Q: Which surface of the target, a Peptidase A2 domain-containing protein, does this antibody Fv cover?

Target: MKNFKYKNGLLYTDIEILIENKNILVKDTIIDTGASHTIISSSYLEESDIGFNDDDTIVKASGYGGTVQYSVRKLVNKVACGDITLENIKLDFGEIDPEEKVNGLLGLDFLRNANLIIDLVDNLLIKK

Starting Fv: VH: QVQLQESGPGLVKPSQTLSLTCSFSGFSLSAGLGILGWIRQPSGKGLEWLAYIVNNGLKFYNPSLKSRLTISKDTSKNQVSLKITSVTAADTAVYFCARLRFYYLDYWGQGTLVTVSS VL: DIQMTQSTSSLSASVGDRVTITCRASQRIRRYLAWYQQKPGKAVKLLIYYTSKLYSGVPSRFSGSGSGTDYTLTISSLQQEDFATYFCQQGGFERSTFGQGTKLEIK

The two are predicted to dock like this:
């Protein structure tokens, strides 16, 4: 169970990403059921000295506001939203917002595979 | 060891098509994140990006030149090629092949001079 | 379309000097900004990526900084081998834009 924040018409939660034995905290990730894949600002990789390798791919990303951009799809060891976790999942890393105001979009790849209920009355993510 | 080598015609007449080839070694464009591109530099001037090609077939072109550019790859030969149609004197430059790591160019060829002259 | 401007086209300095080269974007850009060194007859070399990260094998006297529209490359103690032209570059695999270059001449 994880509380999320509702502000300015959007739902926010923090997530943690474990990759290359580094734990990356991404604050204020938007919970976005309109996004098919989770996308994180690629600056989080650079700030953690995480490079790109032969298993990565370039993909077309879509989500927030219908914006379409290209991103890098990379395997991460774990994604956690509180005690809700998925392991060995591919996430997209790219430029989401040129103003750098959006840190990430938590999409259906996480929300469905983690078997979540989104409780909009109590602002909770509940693992079923 | 990563290496890139450009080859081109040296001299091309106006209105003809300029064809360039980049041969590379020390890495593969077959799977994963592989991106090569072309950059040119007229004598005494700055660098101008022309095109990128991704190993999955995605292609990106400088919008000001897009109608005249074609980038292609042959992964079995470790080659990337660029064609520029309808050349003029403004296309006289040193042409570089380079490898892109998402947003930075970590290895460059030595460049090949192409002169467009009647 | 984003233009990168290096306002100084040529700069003279002595060995041991601290040198700063500037690059300005026509609008705010992400920190995906790189610096390159070009010497006649040699391949272009990457120095700095992601604004401030030193590429492997590059001497520690090189550093980068900046945000928004304004970016700098600094050489803390100029050496004889640093005579070259320096370019900034922004963008990614969809597009790249280069500055016009700054030629560093050593007296």
């Amino acid at each position: 169970m994880k509380n999320f924040k509702y502000k300015n018409g959007l739902l926010y939660t923090d997530i943690e990403i474990l990759i290359e034995n580094k734990n990356i905290l991404v604050k204020d990730t938007i919970i976005d059921t309109g996004a098919s894949h989770t996308i994180i600002s690629s600056s989080y990789l650079e700030e953690s000295d995480i490079g790109f390798n032969d298993d990565d791919t370039i993909v077309k990303a879509s989500g927030y506001g219908g914006t379409v951009q290209y991103s890098v799809r990379k395997l991460v060891n774990k994604v956690a939203c509180g005690d809700i976790t998925l392991e060995n999942i591919k996430l997209d890393f790219g430029e989401i917002d040129p103003e750098e105001k959006v840190n990430g979009l938590l999409g259906l790849d996480f929300l469905r595979n983690a078997n979540l209920i989104i409780d909009l009355v109590d602002n909770l993510l509940i693992k079923k | 060891q990563v290496q890139l080598q450009e080859s081109g015609p040296g001299l091309v007449k106006p209105s003809q098509t300029l064809s360039l080839t980049c041969s590379f070694s020390g890495f593969s464009l077959s799977a994963g994140l592989g991106i090569l591109g072309w950059i040119r530099q007229p004598s005494g001037k700055g660098l101008e990006w022309l095109a990128y090609i991704v190993n999955n077939g995605l292609k990106f072109y400088n919008p000001s030149l897009k109608s005249r550019l074609t980038i292609s790859k042959d992964t079995s030969k470790n080659q990337v090629s660029l064609k520029i149609t309808s050349v003029t004197a403004a296309d006289t430059a040193v042409y570089f092949c380079a490898r892109l790591r998402f947003y930075y160019l970590d290895y460059w060829g030595q460049g090949t001079l192409v002169t467009v002259s009647s | 379309d984003i233009q990168m401007t290096q306002s100084t086209s040529s700069l003279s300095a002595s060995v041991g000097d601290r040198v700063t080269i500037t690059c300005r974007a026509s609008q705010r850009i992400r920190r995906y900004l790189a610096w390159y060194q070009q010497k006649p007859g040699k391949a272009v070399k990457l120095l700095i990526y992601y604004t401030s990260k030193l590429y492997s094998g590059v001497p520690s006297r090189f550093s980068g900084s900046g945000s928004g529209t304004d970016y700098t490359l600094t050489i803390s103690s100029l050496q004889q081998e640093d005579f070259a032209t320096y370019f900034c570059q922004q963008g990614g695999f969809e597009r790249s834009t280069f500055g016009q270059g700054t030629k560093l001449e050593i007296k």

A: The heavy chain mainly covers a hydrophobic patch of target F52, I58, Y70 and V72, while the light chain also reaches the target's acidic E46, E47, D49, E95 and E100. Numbering is sequential along each chain. All structures and binding outcomes here are computed, not measured.

Q: Heavy-chain Y103 packs against target E46 and hydrogen-bonds to it. Is Y103F worth making?

A: Probably not; binding is predicted to fall. Phenylalanine only grazes target S42 and E46, suggesting that the hydroxyl holds the ring in place.

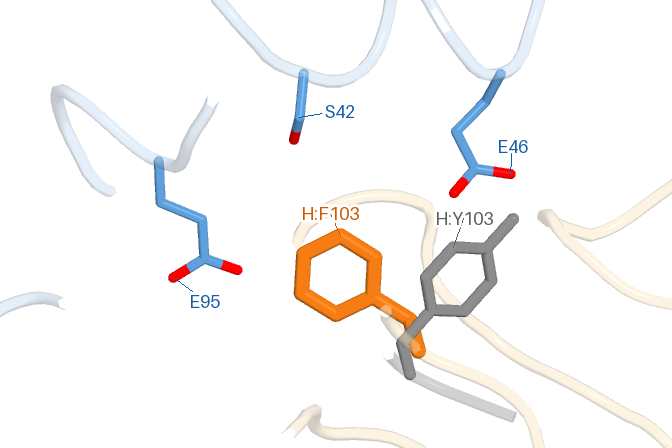
Heavy-chain Y103F, old side chain gray and new orange, with target S42, E46 and E95 in blue. Each close-up shows one of several predicted models, with close polar atoms joined by dashes; the description keeps to bonds found in a majority of the models.

Q: Heavy-chain L58 rests on target I58 and Y70. Is the L58V variant a better binder?

A: No, they are predicted to be on par, so the starting design remains the incumbent. Valine keeps only target Y70, and light-chain R30 loses a salt bridge; both losses appear tolerable.

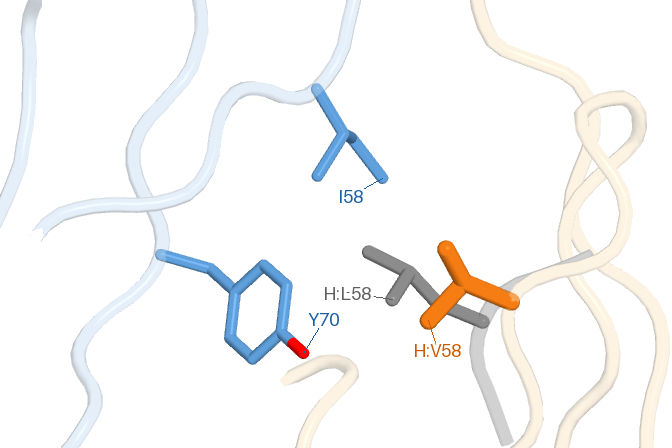
Heavy-chain L58V with target I58 and Y70.

Q: Light-chain Y50 lies against target S43, E46 and E47. Tell me if Y50R compromises binding.

A: Yes, predicted binding suffers. Arginine hardly reaches the two glutamates, and light-chain R30 and K53 lose hydrogen bonds. Complementary charge apparently cannot replace a ring packed against this helix.

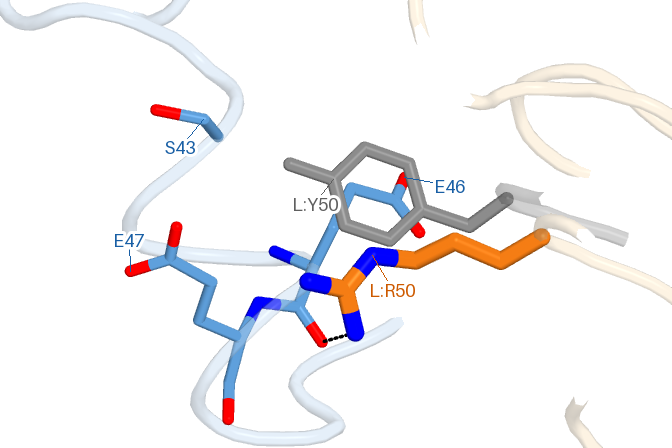
Light-chain Y50R with target S43, E46 and E47.

Q: If I introduce heavy-chain Y103G, removing the side chain bonded to target E46, does binding go down?

A: Yes, it is predicted to drop sharply. Glycine makes no lasting contact, the pose shifts, and light-chain R30 and Y32 lose hydrogen bonds. Lost bulk and added flexibility may unsettle the loop.

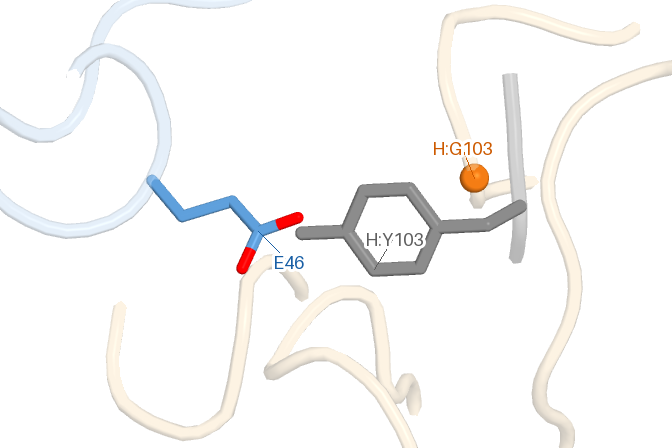
Heavy-chain Y103G with target E46.

Q: Is heavy-chain Y103I worthwhile, trading that ring and its bond to target E46 for a branched side chain?

A: Probably not; weaker binding is expected. Isoleucine just brushes target E46. Together, the three mutations suggest that bulk limits the damage but cannot replace the hydroxyl.

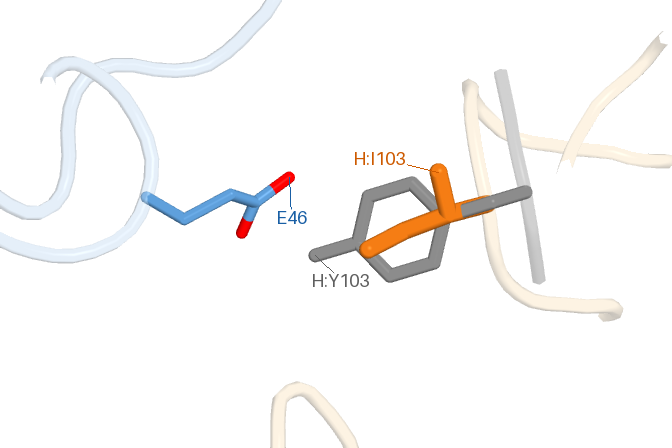
Heavy-chain Y103I with target E46.

Q: Light-chain R30 hydrogen-bonds to target S41, touches E95 and forms a salt bridge with E100. Does R30N beat the incumbent?

A: Yes, it is the better predicted binder and becomes the incumbent. Asparagine hydrogen-bonds to target E95 and packs against E95, P98 and E100, while light-chain K53 gains a salt bridge to target E46. The shorter polar side chain may fit this loop better.

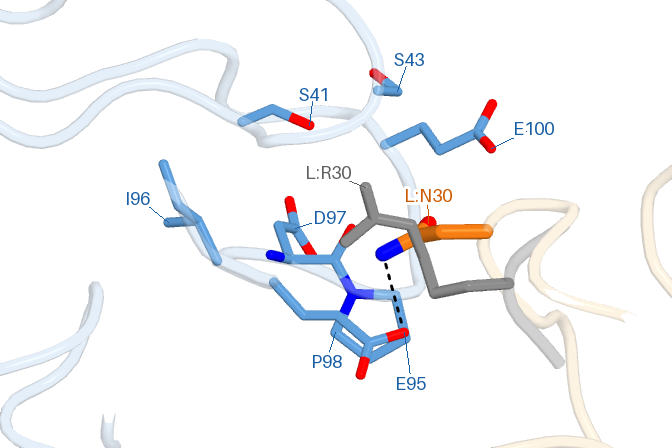
Light-chain R30N with target S41, E95, P98 and E100.

Q: Light-chain Y50 now packs against target E46 and E47, hydrogen-bonding to the latter. Does Y50T compromise binding?

A: Yes, severely, in the prediction. Threonine has no stable contact, and light-chain K53 loses its new salt bridge. As with arginine, the missing ring is the likely cause.

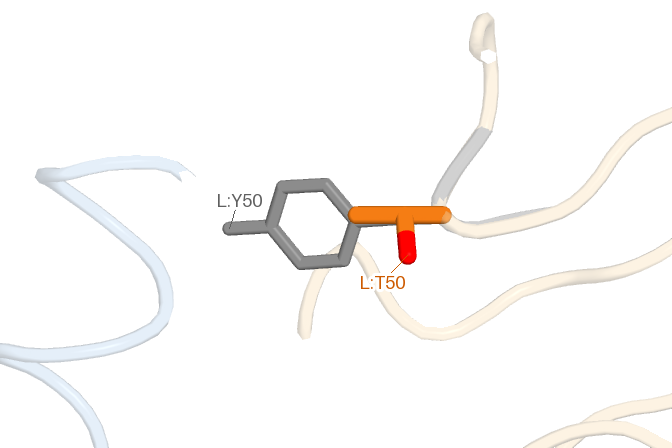
Light-chain Y50T, with the old binder overlaid on the new pose.

Q: Heavy-chain L33 nestles among target F52, D56, I58 and V72. With L33W, does binding go down?

A: Yes, modelled binding drops. Tryptophan retains only target I58 and V72, and heavy-chain N56 loses a hydrogen bond to the target backbone. The indole is probably too bulky to sit as leucine does.

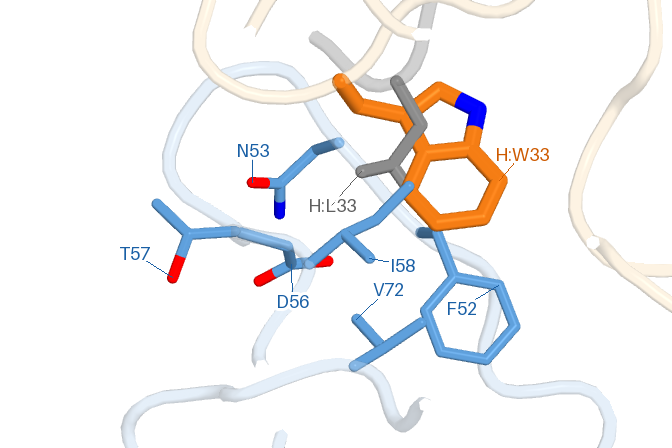
Heavy-chain L33W with target F52, D56, I58 and V72.

Q: Heavy-chain A31 only skims target D54. Is A31Y worth a try?

A: Probably not; binding is predicted to weaken. Tyrosine engages target D54 no better, while at target S42, heavy-chain Y103 gains a hydrogen bond and heavy-chain F102 loses contact. These changes do not clearly explain the decline.

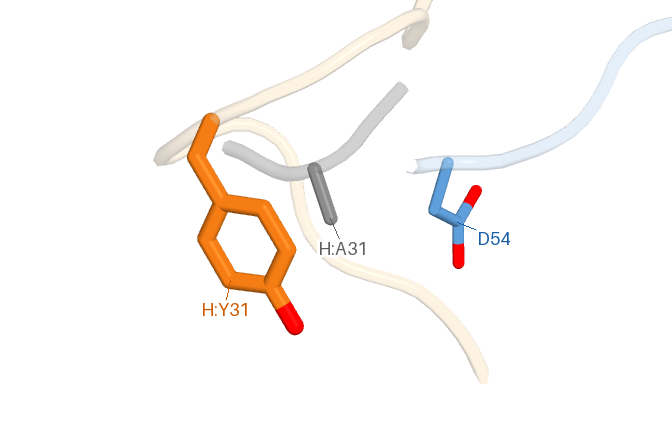
Heavy-chain A31Y with target D54, the old binder overlaid on the new pose.

Q: Light-chain R28 forms a salt bridge with target E100. Is the R28N variant better than the incumbent?

A: No, it is predicted to be far poorer. Asparagine hydrogen-bonds to the backbone of target P98, but the salt bridge goes, as do contacts from light-chain N30, Y32 and K53. Charge and reach seem important here.

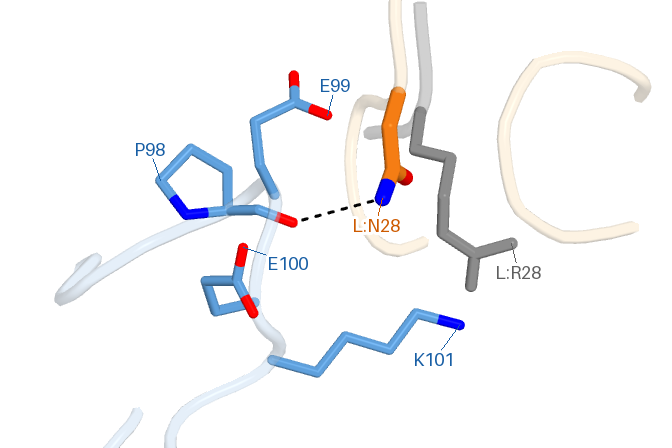
Light-chain R28N with target P98 and E100.

Q: Heavy-chain F102 sits against target S42, F52 and V72. Tell me if F102L compromises binding.

A: It doesn't; predicted binding strengthens, and this variant, retaining light-chain R30N, becomes the incumbent. Leucine contacts target F52, I58 and V72, perhaps fitting the hydrophobic patch better than a flat ring. Light-chain Y32 gains a hydrogen bond to target E46 and packing with E95, which light-chain N30 releases.

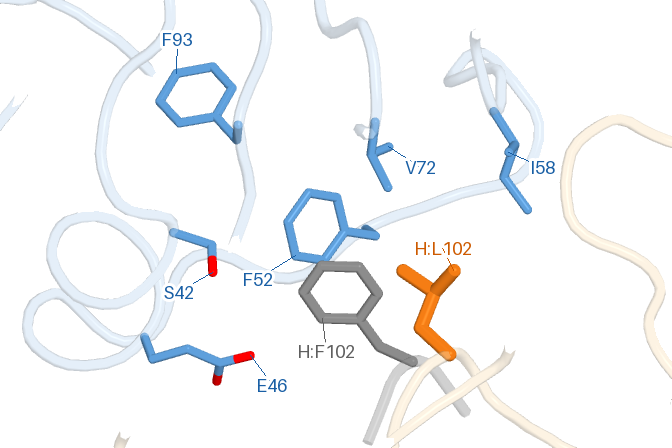
Heavy-chain F102L with target S42, F52, I58 and V72.

Q: Heavy-chain R101 has no consistent target contact. If I introduce R101D, does binding go down?

A: Yes, a steep drop is predicted. Aspartate merely grazes target F52, and light-chain Y32 and K53 lose polar interactions with target E46. Reversing the charge may repel this acidic surface or disturb the antibody loop.

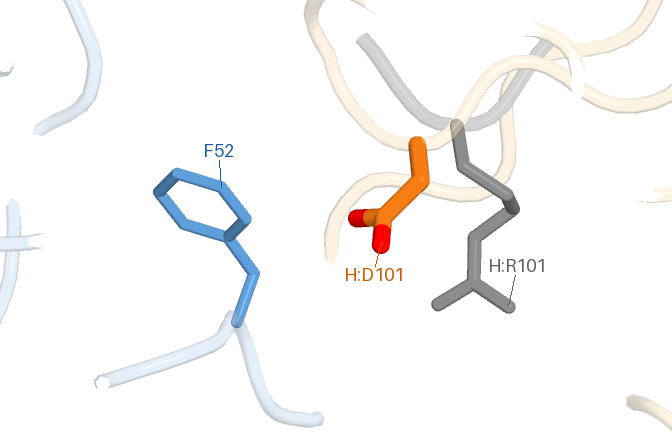
Heavy-chain R101D with target F52.

Q: Light-chain Y32 hydrogen-bonds to target S42 and E46 and packs against E46 and E95. Is Y32H worth it?

A: Probably not; binding is expected to fall. Histidine bonds to target S42 and E95 but only packs against E46, which also loses its salt bridge with light-chain K53. Tyrosine's longer reach may sustain that network.

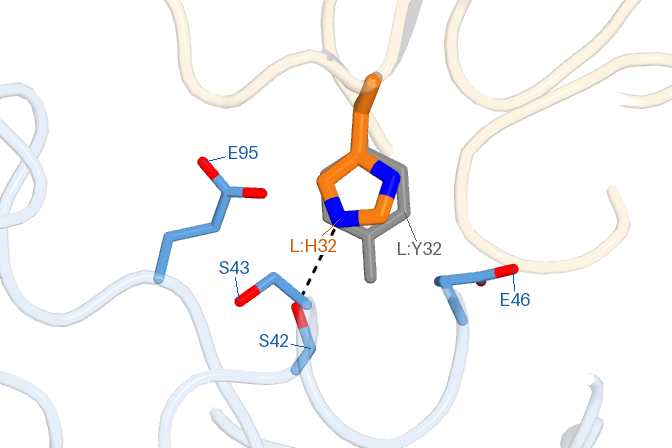
Light-chain Y32H with target S42, E46 and E95.

Q: Light-chain R31 makes a salt bridge with target E47. Does R31K give a better binder?

A: No, predicted binding is about equal, so the incumbent keeps arginine. Lysine makes the same bridge, suggesting that either positive side chain serves.

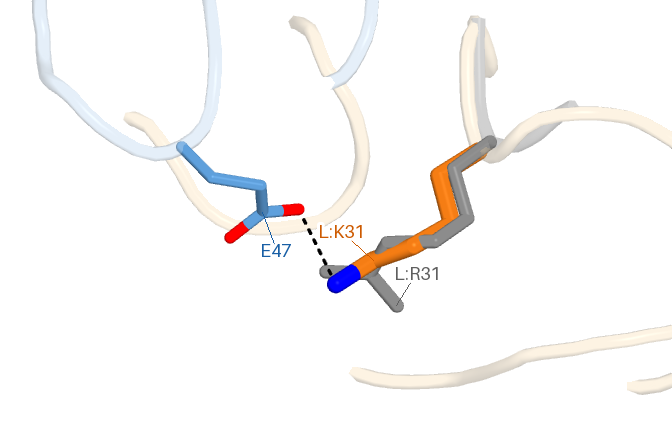
Light-chain R31K with target E47.

Q: Heavy-chain Y104 makes no persistent target contact. Tell me whether Y104R compromises binding.

A: Yes, computed binding is weaker. Arginine forms a salt bridge with target E46, but light-chain K53 loses its own and light-chain Y32 loses its hydrogen bond there. The added charge probably competes for an occupied partner.

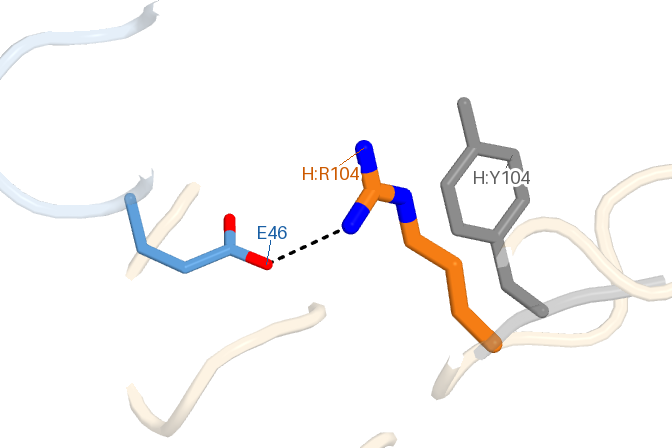
Heavy-chain Y104R with target E46.

Q: Light-chain K53 forms salt bridges with target E46 and D49 and bonds to the E46 backbone. With K53H, does binding go down?

A: Yes, it is predicted to drop. Histidine only packs against target E46, probably being too short and too rarely charged to bridge both acids.

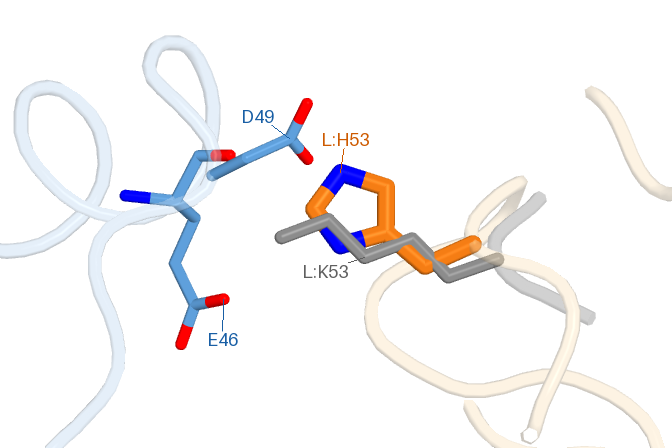
Light-chain K53H with target E46 and D49.

Q: Which design comes out best?

A: The one carrying light-chain R30N and heavy-chain F102L. It is predicted to bind far better than the start, with a confidently modelled interface.

Final Fv: VH: QVQLQESGPGLVKPSQTLSLTCSFSGFSLSAGLGILGWIRQPSGKGLEWLAYIVNNGLKFYNPSLKSRLTISKDTSKNQVSLKITSVTAADTAVYFCARLRLYYLDYWGQGTLVTVSS VL: DIQMTQSTSSLSASVGDRVTITCRASQRINRYLAWYQQKPGKAVKLLIYYTSKLYSGVPSRFSGSGSGTDYTLTISSLQQEDFATYFCQQGGFERSTFGQGTKLEIK

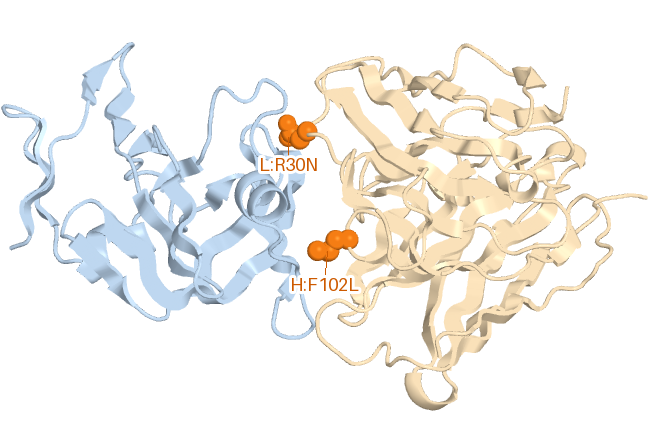
The final complex, target pale blue and binder pale orange, with light-chain R30N and heavy-chain F102L as orange spheres.

Q: What does this target want from a binder?

A: On the hydrophobic patch, the predictions favor leucine at heavy-chain 33 and 102 over the larger aromatics tried. Heavy-chain V54, L58 and F60 and light-chain F93 complete the cover of target I58 and Y70.

On the acidic surface, they favor positive side chains at light-chain 28, 31 and 53, asparagine at light-chain 30, and tyrosines at light-chain 32 and 50. Tyrosine is also preferred at heavy-chain 103, although its bond to target E46 is not evident in the final model.

They argue against stripping those tyrosines, placing large rings at heavy-chain 31 or 33, making heavy-chain 101 acidic, or adding arginines that disrupt the existing contacts around target E46.